Researcher: The site on the flagellar protein FliS from Sphingomonadaceae mixes greasy helical surface with charged and polar side chains. How does a binder cover the first while accommodating the second?

The target: MTFQSNIRRASSYKSVAKNSRILSATPHDLIAVLFAELRDSLDLMIENARRKDQGKMFEYRAKALSILNGLDESLDFEAAGDLAQTLHQIYAEAARRIQADIGASFIEKAESAREMLHEIEKAWLSIAPN

The starting 84-residue minibinder: NDDDEDDDDDEMIWDLLIAAAKIMLPVIGARARSDEEDDEEVRKLIREAKRRLREYIEIIEEHFSGPLARRAVRLIRKLIRSLN

Predicted starting complex, target first:
């Protein structure tokens, strides 16, 4: 029902519960873990792009895209409707940037996507779960 | 090229959308934690959030044009309305 404080006000603020994590975790914790794994994957993708290790770069890009899709699928359009739509657009743009052609500007675009997503991660972590 | 200049404009618009999302997240969290509909601290956060979001719309409308700018303004207007 309510998602904070075990989603006691899950209705519209009413009607959705937003706590989950890997162990005895809430939805807030699980999303935080996804952001941390995303950040790690983007770091490794960029590091391997700098080293010109295309095999590893593509491996971590695929992992980052998979995690980004998981974040996008976690959006609750019924509870957070308009914000979820804005986040979806932000996630889609970040995904577009890390899928840019491997060329002179790829690392710059990948770094900008990492920063976009890290700003959202920081804001997510600033929410006090109950 | 001209495309490079358009990329710089788009980047600013995306930065404003990200800033808008960053404003909204703590406000939604604070409303969900509040036990009272008329919590004064939540009302202050909403008032400040609306002010900043309107400022972002003004920046976009004054300095940018094109499909991304129009989409960003629509998204931010919906965010403001959701706080009403």
């Amino acid at each position: 029902m309510t998602f904070q404080s075990n989603i006691r006000r899950a209705s519209s603020y009413k009607s959705v519960a937003k706590n989950s994590r890997i162990l005895s975790a809430t939805p807030h914790d699980l999303i935080a873990v996804l952001f941390a794994e995303l950040r790690d994957s983007l770091d490794l993708m960029i590091e391997n792009a700098r080293r010109k290790d295309q095999g590893k770069m593509f491996e971590y890009r695929a992992k980052a895209l998979s995690i980004l899709n998981g974040l996008d699928e976690s959006l609750d359009f019924e509870a957070a409707g308009d914000l979820a739509q804005t986040l979806h657009q932000i996630y889609a743009e970040a995904a577009r940037r890390i899928q840019a052609d491997i060329g002179a500007s790829f690392i710059e675009k990948a770094e900008s996507a990492r920063e976009m997503l890290h700003e959202i991660e920081k804001a997510w972590l600033s929410i006090a779960p109950n | 090229n001209d495309d490079d200049e358009d990329d710089d404009d788009d980047e600013m618009i995306w930065d404003l959308l990200i800033a808008a999302a960053k404003i909204m997240l703590p406000v939604i969290g604070a409303r969900a934690r509040s036990d009272e509909e008329d919590d004064e601290e939540v009302r202050k956060l909403i008032r400040e959030a609306k002010r900043r979001l309107r400022e972002y719309i003004e920046i976009i409308e004054e300095h940018f044009s094109g499909p991304l700018a129009r989409r960003a303004v629509r998204l931010i207007r919906k965010l403001i309305r959701s706080l009403n």

Modeller: Every structure here, and every judgement about binding, is computed rather than measured. Initially, binder helix 1 lays W14, I18 and L25 along a strip that includes target I90, M116 and W124. Helix 3 rests against target D82, L83, Q85 and Q89.

Researcher: Suppose W14→F/L25→I/I28→H/E55→G enters the binder. What happens to binding?

Modeller: It probably weakens greatly. F14 loses target I90 and I25 loses target L83, while H28 brings a polar ring against target A80 and L83. Position 55, in helix 2, makes no lasting contact, though glycine may destabilize that helix. The starting design remains the running best.

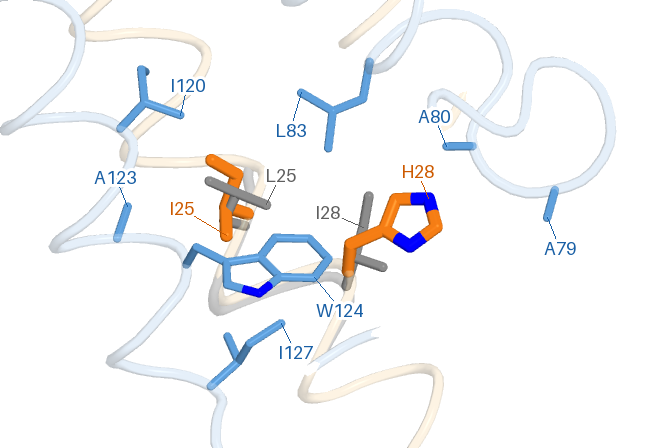
L25→I and I28→H near target A80, L83 and W124, with old side chains gray, new ones orange and target residues blue. In every panel, a dashed line is a polar contact in that particular model; the text goes by what most predictions agree on, which may be fewer bonds.

Researcher: Is I18→V/I28→V a gain-of-binding candidate?

Modeller: Yes, it is predicted to gain. V18 keeps target I90 and M116 and adds E119 and I120. V28 settles against target L83, previously only grazed, and binder R71 gains a hydrogen bond to target Q89. Smaller side chains may let the helix sit closer. Both edits carry forward.

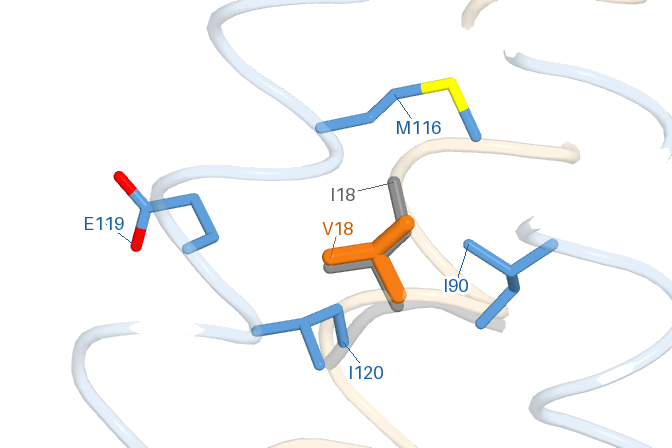
I18→V among target I90, M116, E119 and I120.

Researcher: After W14→N/L17→Q, does the binder attach better?

Modeller: No, it is expected to attach far less well. N14 hydrogen-bonds to target E93 but gives up Q89, I90 and M116, while Q17 remains peripheral. A new salt bridge from binder D15 to target R97 apparently cannot replace the lost packing.

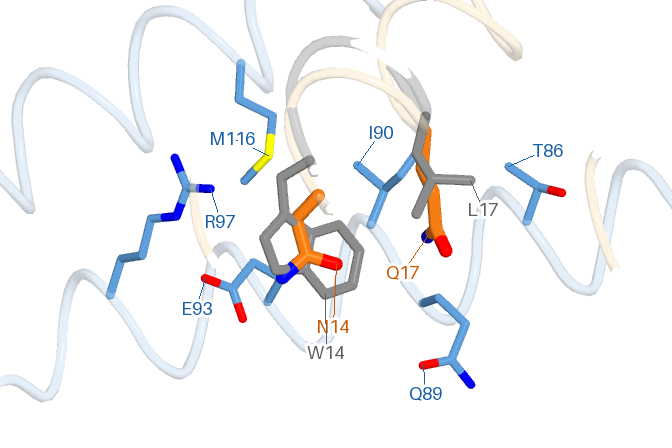
W14→N and L17→Q near target T86, I90 and E93.

Researcher: What would E11→Q/W14→M/V18→L/P26→A do?

Modeller: Binding would likely fall sharply. Binder W14 and V18 cover target I90 and M116 in the running best, while E11 and P26 are marginal. The candidate has no reliable modelled placement, so contacts cannot explain the loss.

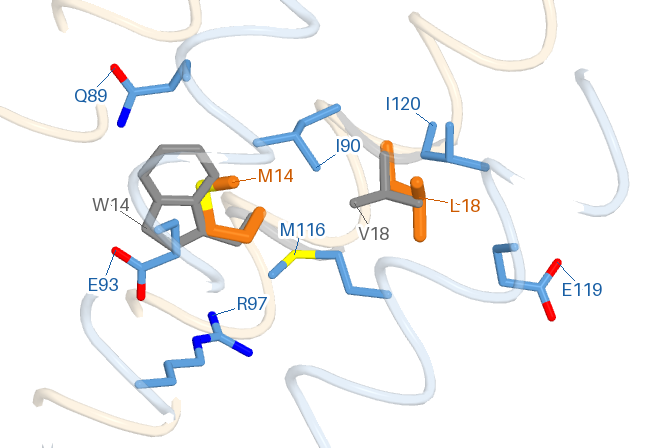
W14→M and V18→L with target I90, E93 and M116.

Researcher: Should A21→L/P26→Q count as a gain?

Modeller: No, a large loss is predicted. L21 presses on target L83, T86, L87, I90 and I120, which alanine only brushes, and Q26 stays marginal. Binder W14, V18 and K22 lose packing on target M116, I120 and E119 respectively, suggesting that leucine props the helices apart.

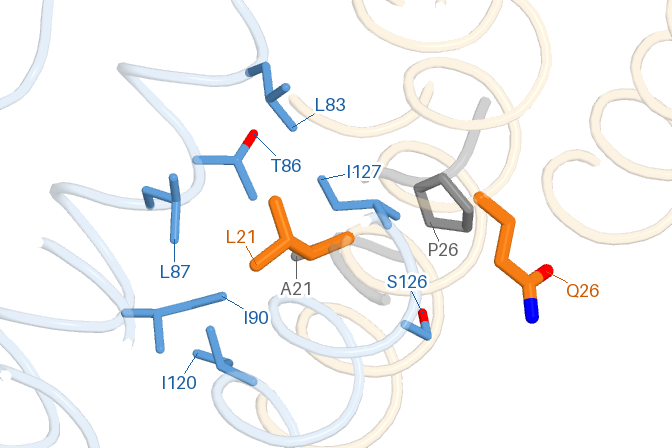
A21→L and P26→Q near target L83, L87, I90 and I127.

Researcher: Does W14→I/R71→T/L75→H/K78→Y improve attachment?

Modeller: No, modelled attachment is far weaker. The edits replace the ring over target I90 and the helix 3 residues meeting target Q89 and D82. No trustworthy arrangement emerges, leaving the cause unresolved.

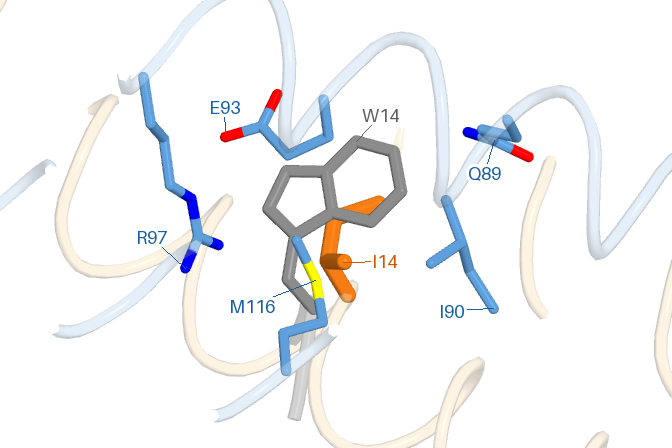
W14→I with target Q89, I90 and E93.

Researcher: Suppose only W14→F/L25→I is introduced.

Modeller: Binding probably weakens. F14 retains target E93 but loses Q89, I90 and M116, and I25 loses target L83 and W124. Binder R71 also releases target Q89. In this setting, the pair seems to cover the strip less fully.

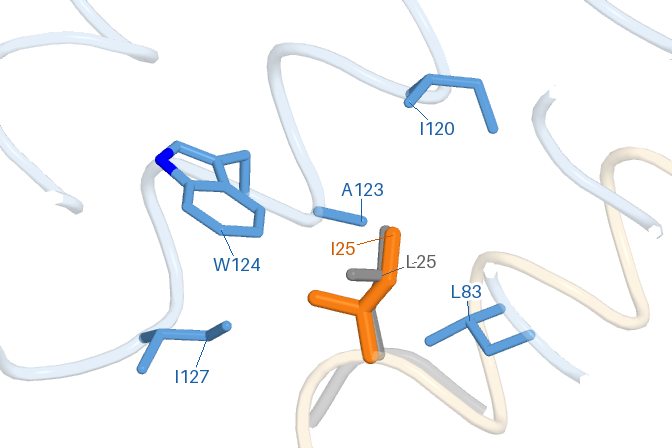
L25→I near target L83, A123, W124 and I127.

Researcher: Does V18→F/R33→P gain binding?

Modeller: No, computed binding drops steeply, with no dependable structure to explain it. Phenylalanine might crowd valine's place between target I90 and I120. Proline might distort helix 1 where arginine meets target A128.

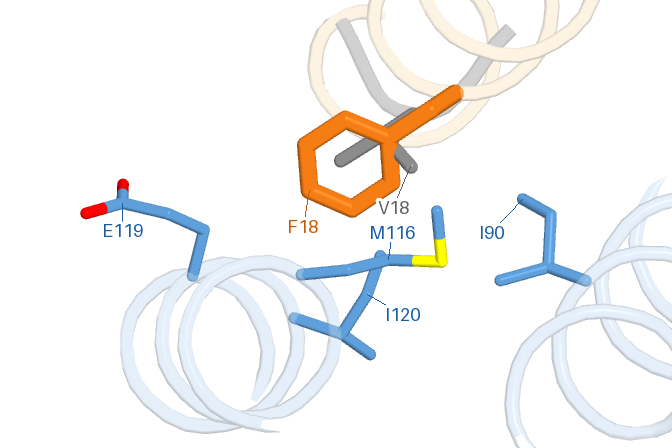
V18→F with target I90, M116 and I120.

Researcher: Is attachment better after K22→F/P26→Q?

Modeller: No, it is predicted to be weaker. F22 keeps target A123 but forfeits lysine's packing and salt bridge with E119, while Q26 only skims the target. Binder V18 also loses target I120, so the ring may disturb neighbouring packing.

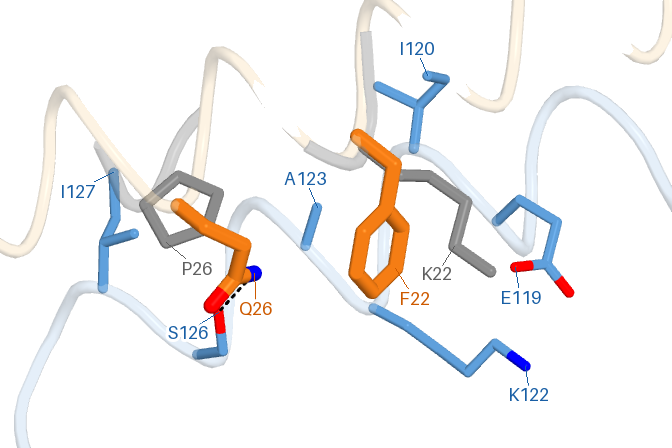
K22→F and P26→Q near target E119, A123 and S126.

Researcher: What happens with W14→A/M24→I?

Modeller: Binding likely weakens greatly. Alanine removes the ring spanning target Q89, I90, E93 and M116, and isoleucine replaces the methionine on target L83. Lost surface is a plausible cause, but the new placement is too uncertain to tell.

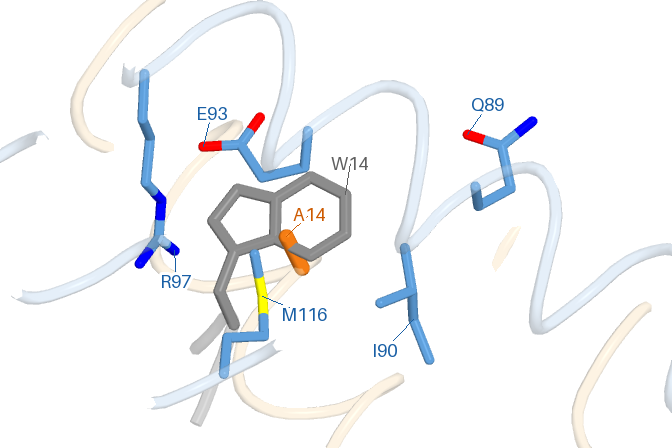
W14→A with target Q89, I90, E93 and M116.

Researcher: Would L25→W/V28→M be a gain?

Modeller: No, a large loss is expected. W25 reaches target L87 but leaves A123, and M28 shifts from target L83 to A80. Binder W14, R33 and R71 lose contacts too, as though the added bulk displaces the binder.

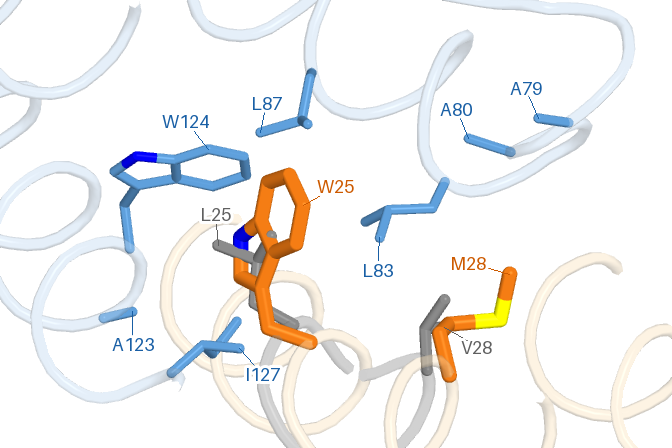
L25→W and V28→M near target A80, L83, L87 and W124.

Researcher: With D10→R/W14→F/K22→V/L25→I, does it attach better?

Modeller: Yes, it is predicted to. Where D10 has no lasting contact, R10 forms a salt bridge with target E93 and lies against R96, despite their like charges. V22 loses the salt bridge to target E119 but still touches E119 and A123. F14 sheds target I90 and M116 only in part, keeping I90, and I25 loses target L83. Since those two edits alone lower predicted binding, the benefit presumably depends on R10, V22 or both. All four edits join the running best.

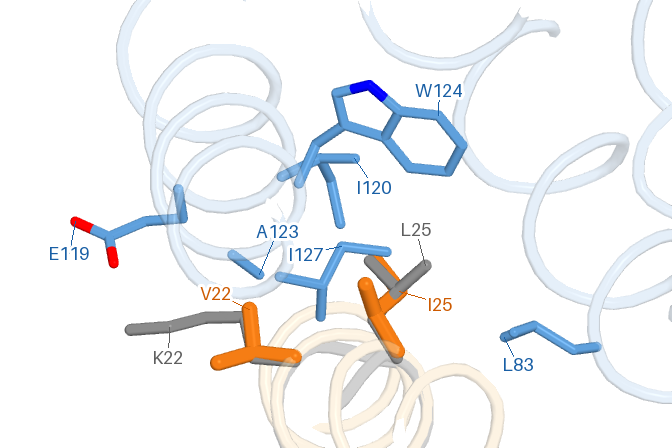
L25→I and K22→V near target E119, A123, W124 and I127.

Researcher: Suppose D7→E/P26→I/R33→Q/L79→H is added.

Modeller: Binding probably changes little. Position 7 switches its salt bridge from target K109 to R96, and I26 stays marginal. Q33 hydrogen-bonds to the target backbone at I127 and A128, replacing arginine's bond to N130. H79 adds a hydrogen bond to target T86, but binder V28 and S82 lose their packing. These changes may cancel, and the edits are not kept.

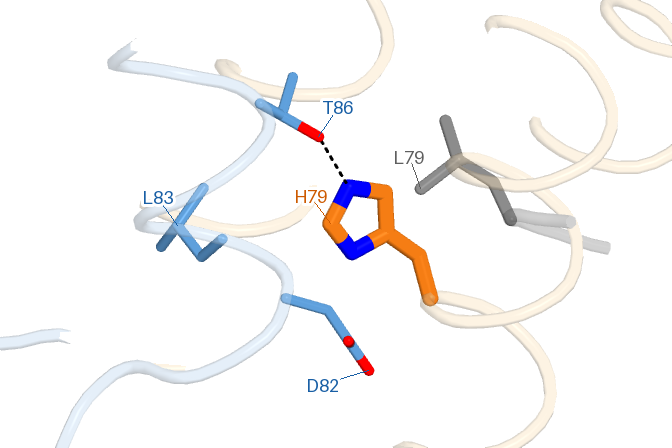
L79→H beside target D82, L83 and T86.

Researcher: Is D7→E/F14→H/I25→L/S82→D a gain-of-binding candidate?

Modeller: No, it loses predicted binding. E7 pairs with target R96 as well as K109, and L25 regains target L83. However, H14 loses target I90 while hydrogen-bonding to Q89, and the binder's new aspartate sits against target D82. Charge repulsion and reduced nonpolar cover may outweigh the gains.

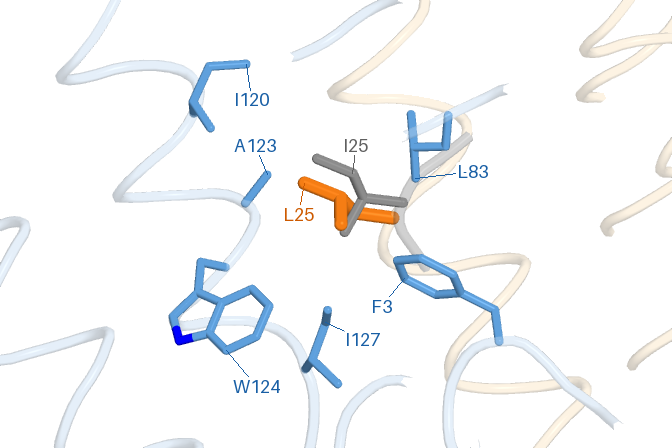
I25→L near target L83, A123, W124 and I127.

Researcher: Does the binder hold better after L17→Q/I25→V?

Modeller: No, it is modelled to hold less well. V25 retains target A123, W124 and I127, and Q17 stays at the fringe near target T86 and I90. The contacts offer no clear explanation.

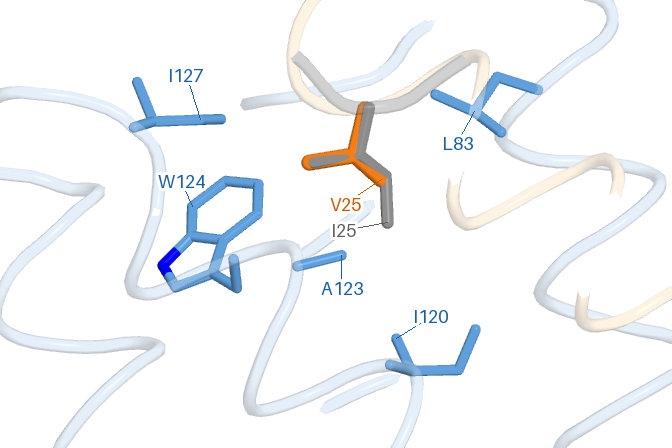
I25→V beside target A123, W124 and I127.

Researcher: What would D7→E/V28→I do to binding?

Modeller: Probably very little. E7 adds target R96 to its pairing with K109, I28 meets target L83 as valine does, and binder K78 gains a hydrogen bond to target Q85. Such polar links may add little because water competes for them. The running best stands.

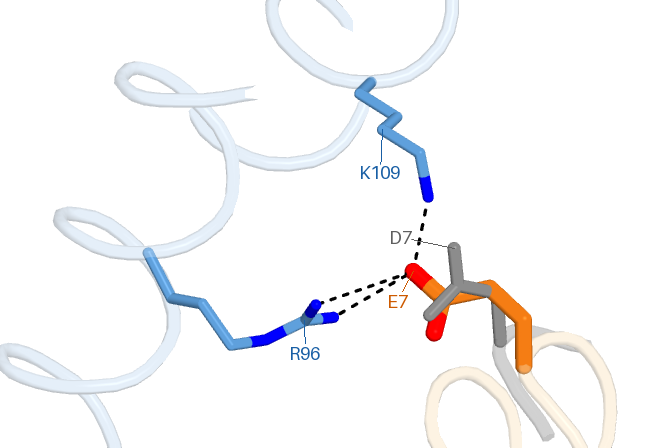
D7→E with target R96 and K109.

Researcher: Which design is best overall?

Modeller: The one carrying D10→R/W14→F/I18→V/K22→V/L25→I/I28→V. It is predicted to bind far better than the start, and its interface is modelled with confidence.

Its sequence: NDDDEDDDDREMIFDLLVAAAVIMIPVVGARARSDEEDDEEVRKLIREAKRRLREYIEIIEEHFSGPLARRAVRLIRKLIRSLN

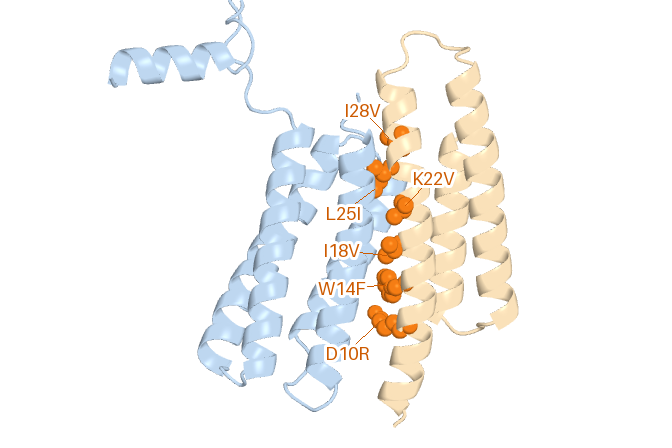
The whole final complex, with the target pale blue, the binder pale orange and side chains that differ from the start as orange spheres.

Researcher: What does this target want from a binder?

Modeller: The predictions favor a closely fitted nonpolar face on helix 1. That means an aromatic ring at 14 over target I90, valine at 18 against target M116 and I120, and a small alanine at 21. Isoleucine or leucine at 25 meets target W124 and I127, while M24 and valine or isoleucine at 28 cover target L83.

Around that core, they favor R10 beside target E93 together with V22 beside target E119. Binder D7, R33 and R71 supply polar links to target K109, N130 and Q89, and binder K78, L79 and S82 rest on target D82.

They disfavor candidates with small or polar residues at 14, glutamine at 17, much more bulk at 18, 21, 22 or 25, or an acid facing target D82. Those edits all come in combinations, so each individual preference remains an inference.